User: The target is a DUF892 family protein from Micrococcaceae, and the design is a 94-residue minibinder. How does it sit?

Target: MSTSDATGTPKDHVPQLLDRHELQDYLNHHLLGSRSGVRMFRTAADTWRGTPYEQRFKDLTAQVSEMQDRLIALIDRLGLHRSPLHAMAGLAAAVAGRFNPVNLTRSKTQGMTQVELDILQGALQGQMGMWQALAELATLAPEGGLDRAEMEANHERTRELQDAVRRISDETLGTRFLR

Starting design: SILDELLNVRKELGDTDEKYEEILKGLAAVSDDMRAKFKRLGEEFGESEEDWEKDFKDFMKAAAKAARTLYKEYGKTKEEIVQIFQGLINFYFN

Reply: The binder's second, third and fourth helices cover a mostly nonpolar target stretch from P84 to F99. Target R35 lies against binder L41, E44 and F45, forming a salt bridge with E44, while the binder's C-terminal backbone hydrogen-bonds to target R35, S36 and R39. All structures and binding changes here are computed, not measured.

User: With that design as the baseline, what does D58N do in the first trial?

Reply: Predicted affinity is essentially unchanged, so the baseline stays. Aspartate and asparagine at this third-helix position both only graze target A89, which suggests the charge matters little.

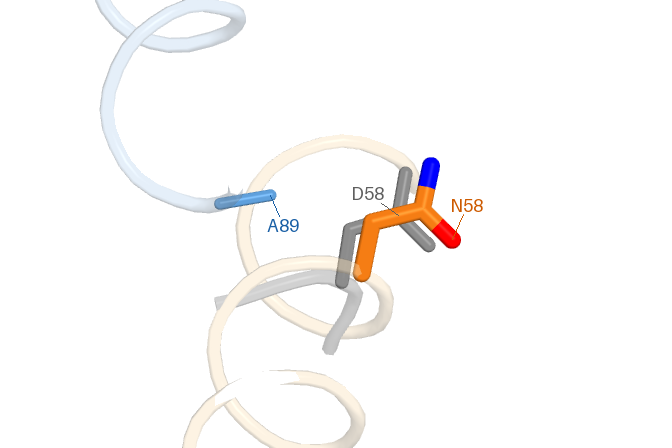
D58N beside target A89, with the old side chain gray, the new one orange and target residues blue. Dashes in these pictures mark polar contacts in a single prediction; the text counts only contacts that most of the models share.

User: What about A62M, in the same helix?

Reply: The calculation has no real preference, and alanine stays. Methionine extends the contact from target A89 to A92 and A93, but binder I84 leaves target F99 and binder F93 loses its backbone hydrogen bond to target R35. The gains and losses may cancel.

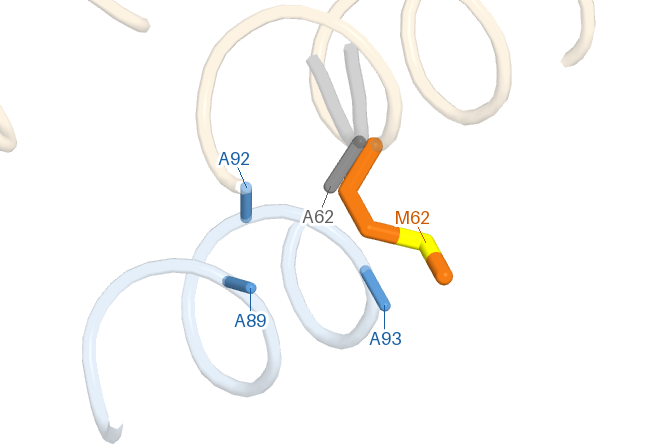
A62M with target A89, A92 and A93.

User: And F85N, in the fourth helix?

Reply: Binding is expected to be much the same, so the substitution is not kept. Phenylalanine rests against target A92 and V95, whereas asparagine has no lasting target contact. Binder L70 picks up target A96, perhaps compensating.

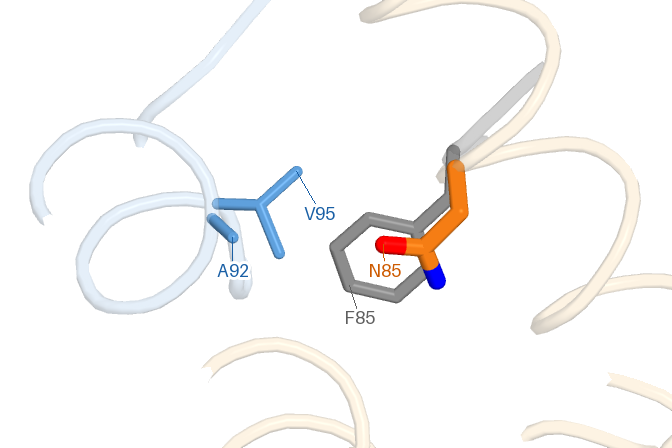
F85N with target A92 and V95.

User: How does E47Q fare?

Reply: It is expected to enhance affinity and joins the baseline. In the loop after the binder's second helix, glutamine keeps glutamate's contacts with target S83 and L85, including a hydrogen bond to the L85 backbone, and adds P84. Binder Y74 and L88 also reach target R98 and P101, respectively, though binder I84 leaves target F99. A neutral amide is generally easier to bury than a carboxylate, which may suit this largely nonpolar patch.

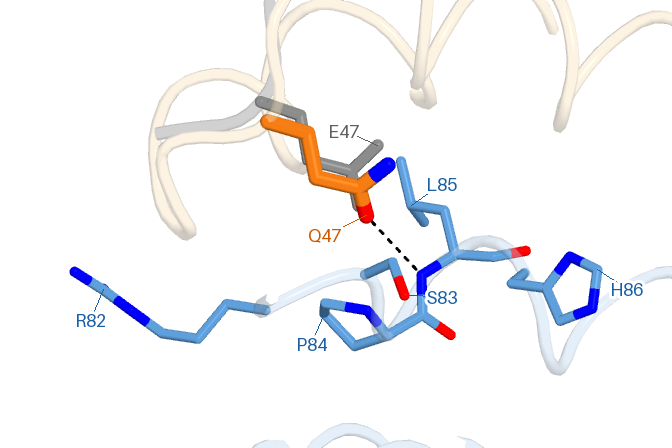
E47Q with target R82 through H86.

User: What happens with F45E, in the second helix?

Reply: Predicted affinity falls, so F45 stays. The ring lies against target L31, R35 and P84. Glutamate forms salt bridges with target R35 and R82 but gives up L31. Binder E44 also stops nestling against target R35, binder Y92 loses its backbone hydrogen bond to that arginine, and binder Q47 leaves target P84. Charge pairing apparently cannot replace the ring's nonpolar surface.

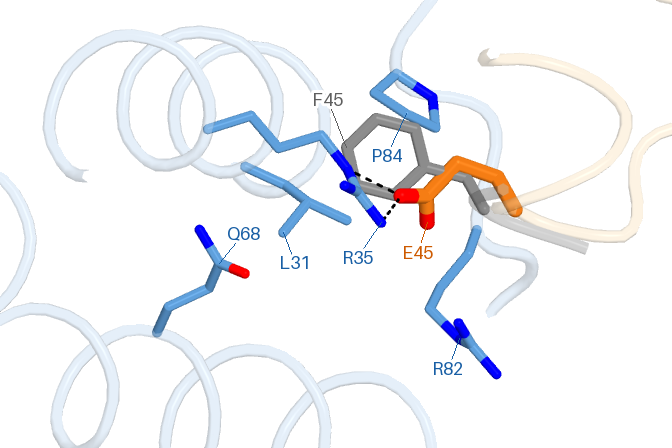
F45E with target L31, R35, Q68, R82 and P84.

User: And F93L, at the end of the fourth helix?

Reply: This variant is expected to be a much stronger binder and becomes the baseline. Leucine touches target L85 and M88 as phenylalanine does, although its backbone hydrogen bond to target R35 is absent in this model. Binder D55 gains a hydrogen bond to target H86, binder N94 a backbone one to target R35, and binder F91 side-chain contact with target S36, while some contacts elsewhere lapse. The smaller side chain may let its neighbors settle more comfortably.

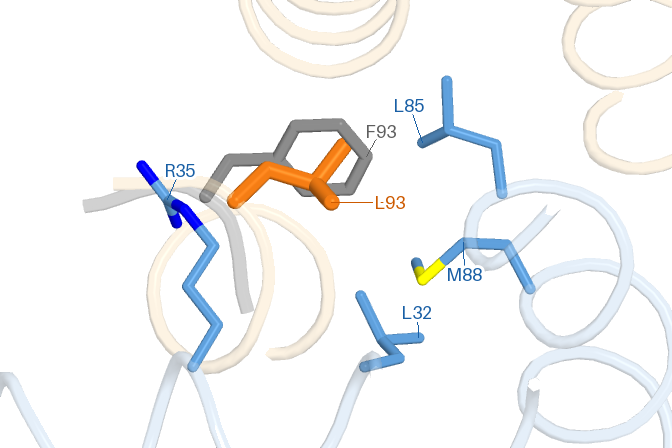
F93L with target L32, R35, L85 and M88.

User: What does L41V do?

Reply: Predicted affinity rises, and valine is carried forward. Both residues sit in the second helix against target R35 and L85, so the contacts do not explain the gain. A more compact nonpolar group may simply fit better.

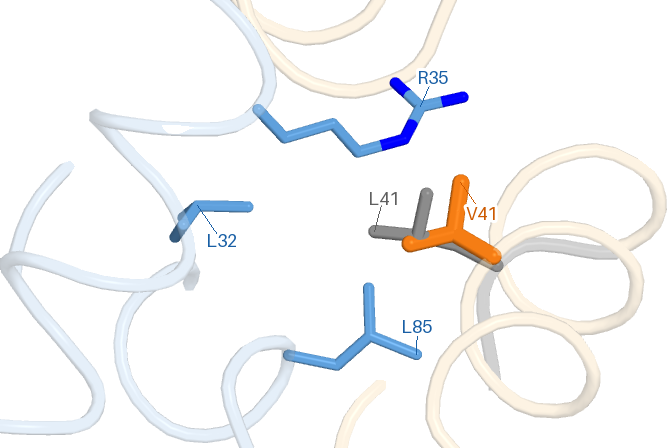
L41V with target L32, R35 and L85.

User: What about N94V, at the binder's C-terminus?

Reply: It is neither favored nor disfavored by the calculation, so N94 remains. Valine keeps the contacts with target R35 and R39 and adds a backbone hydrogen bond to R39. That may be offset by losing the backbone bond from binder L93 to target R35, which the current baseline has.

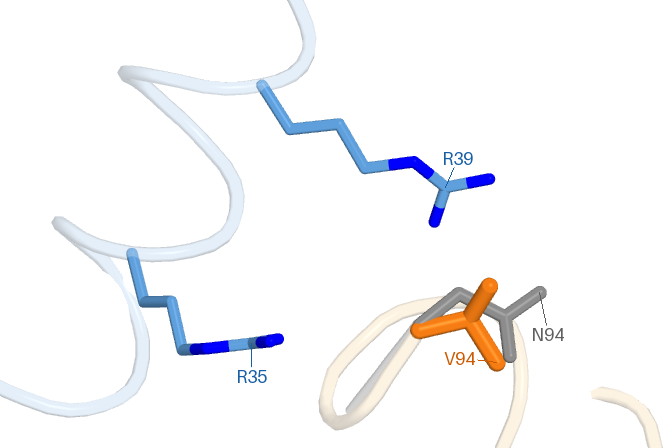
N94V with target R35 and R39.

User: Does reversing a charge with D58K matter?

Reply: Predicted binding holds level, and the baseline stands. Lysine only brushes target H86 and A89, much as aspartate brushes A89. Negative, neutral and positive side chains all seem acceptable at this edge.

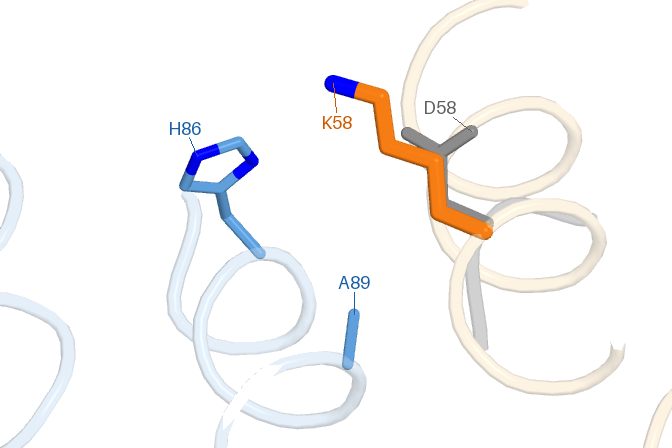
D58K with target H86 and A89.

User: And L88A, in the fourth helix?

Reply: No clear change in affinity is expected, and leucine is retained. It contacts target L91 and A92, while alanine merely skims target M88, so those leucine contacts appear dispensable.

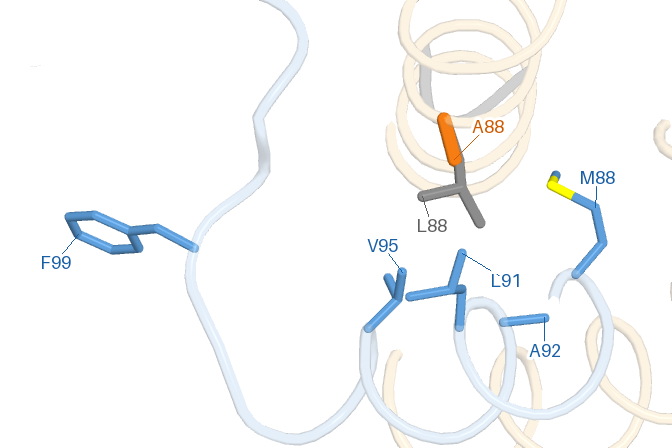
L88A with target M88, L91, A92, V95 and F99.

User: How does V41Q compare with the baseline?

Reply: It is predicted to impair binding severely, so valine stays. Glutamine hydrogen-bonds to target R35 but loses valine's contact with target L85. Around target R35, the close fit of binder E44 and the backbone bond from binder Y92 disappear, as does a like-charge approach by binder R40. Since leucine and valine both reach target L85, the position probably needs nonpolar contact more than another hydrogen bond.

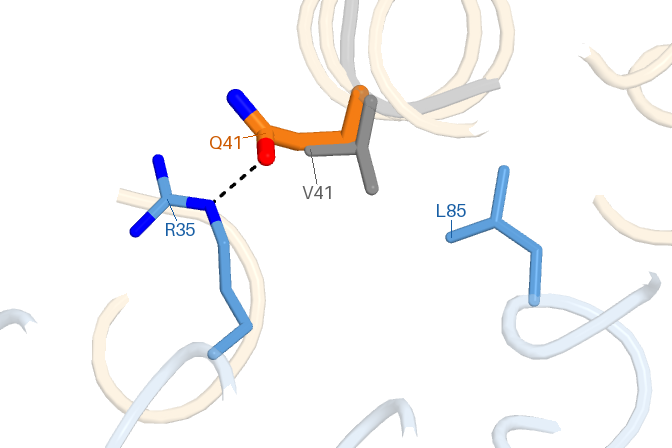
V41Q with target R35 and L85.

User: What about W52L, in the third helix?

Reply: Predicted affinity stays about where it is, as does the baseline. Leucine sits against target L85 more fully than tryptophan does, and binder F59 gains target A89, but neither contact brings an evident benefit.

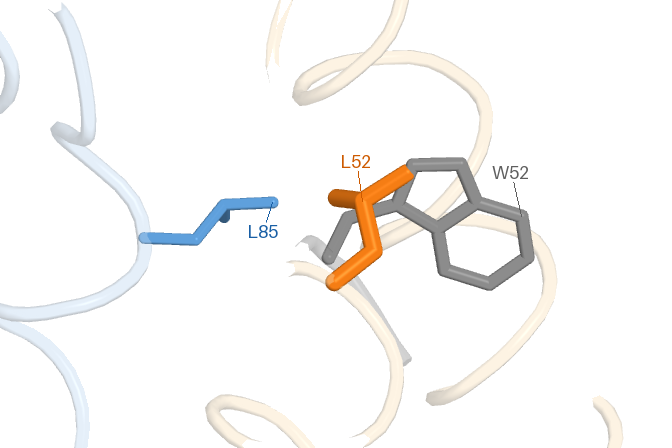
W52L with target L85.

User: And A66W, farther along that helix?

Reply: The variant is expected to bind about equally well and is not adopted. Alanine lightly touches target A92, A93 and A96, while tryptophan presses against the latter two. Binder L88 gains target V95, but binder F85 loses it and binder T69 loses target A96, so the bulk seems mainly to redistribute contacts.

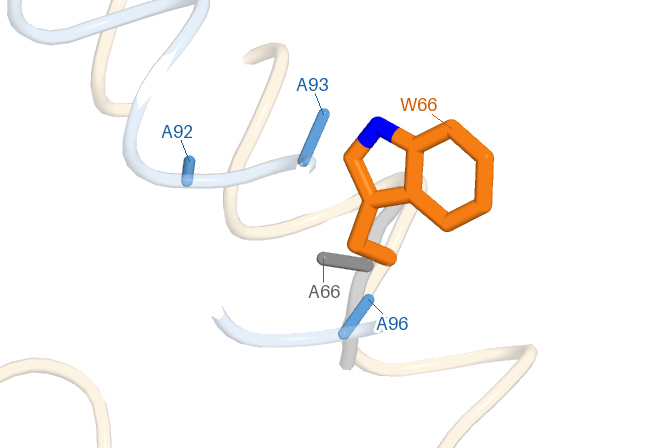
A66W with target A92, A93 and A96.

User: What does L93W do?

Reply: It is strongly disfavored by the calculation, and leucine stays. Tryptophan still meets target L85 and M88 and even adds a backbone hydrogen bond to target R39. However, the hydrogen bonds that arrive with leucine, from binder D55 to target H86 and binder N94 to target R35, are lost. Both aromatic residues trail leucine, suggesting that large rings here disturb the surrounding fit.

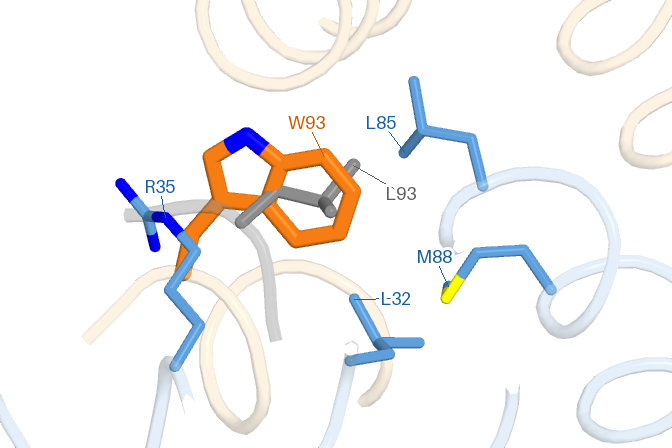
L93W with target L32, R35, L85 and M88.

User: How about N90E, in the fourth helix?

Reply: Computed binding is about the same, so N90 is kept. Either residue hydrogen-bonds to target R39 through its backbone, which probably makes the side chain's identity unimportant.

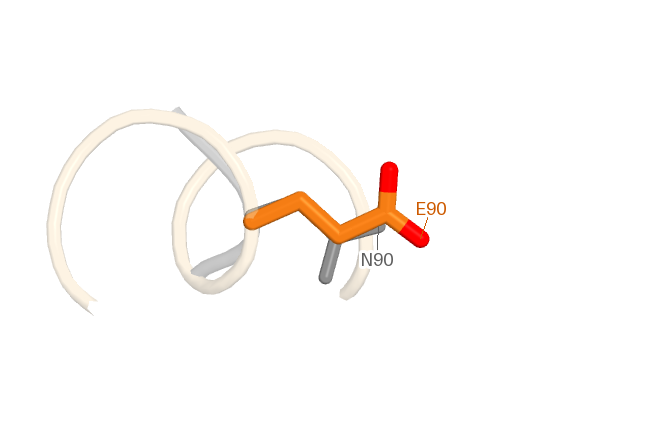
N90E, with no target residue near enough to draw.

User: And E80Q, earlier in that helix?

Reply: It has no appreciable predicted effect, and the baseline is unchanged. Neither side chain makes lasting contact with the target.

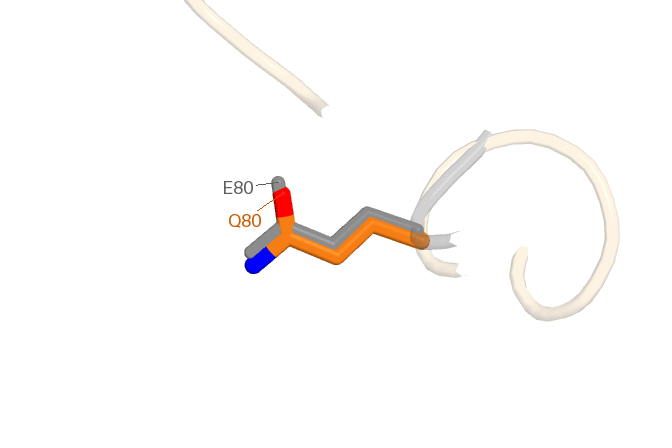
E80Q, with no target residue close enough to show.

User: Which design comes out best overall?

Reply: It is L41V+E47Q+F93L, which has a confidently modelled interface and is expected to be a much stronger binder than the starting design.

Final design: SILDELLNVRKELGDTDEKYEEILKGLAAVSDDMRAKFKRVGEEFGQSEEDWEKDFKDFMKAAAKAARTLYKEYGKTKEEIVQIFQGLINFYLN

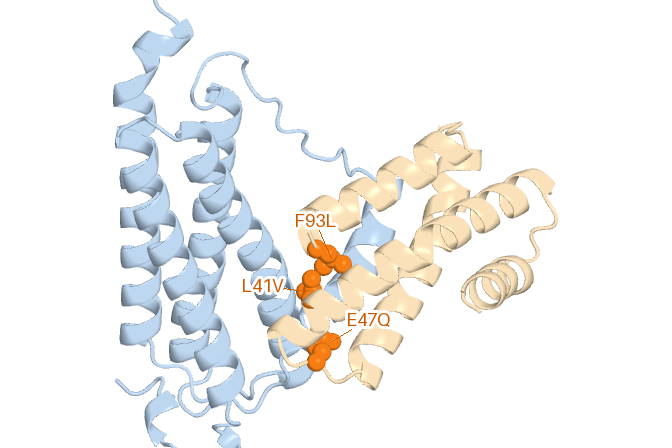
The whole final complex, with the target pale blue, the binder pale orange and side chains that differ from the start as orange spheres.

User: What does this target want from a binder?

Reply: The predictions favor a close, mostly nonpolar fit around target R35, P84, L85 and M88. On the binder, that means compact valine at 41, phenylalanine at 45, neutral glutamine at 47 reaching the target backbone, and leucine at 93. In the models these are supported by nonpolar contacts from binder F38, F59 and Y92, the salt bridge from binder E44 and hydrogen bonds from binder D55, though no trial varies those residues. The binder's C-terminal backbone also holds target R35, S36 and R39.

Binder positions 52, 58, 62, 66, 80, 85, 88, 90 and 94 tolerate the substitutions tried, without predicted gain. The predictions argue against glutamine at 41, glutamate at 45 and aromatic bulk at 93: an added hydrogen bond or salt bridge is not expected to help when it costs nonpolar contact or disturbs the neighboring fit in this central patch.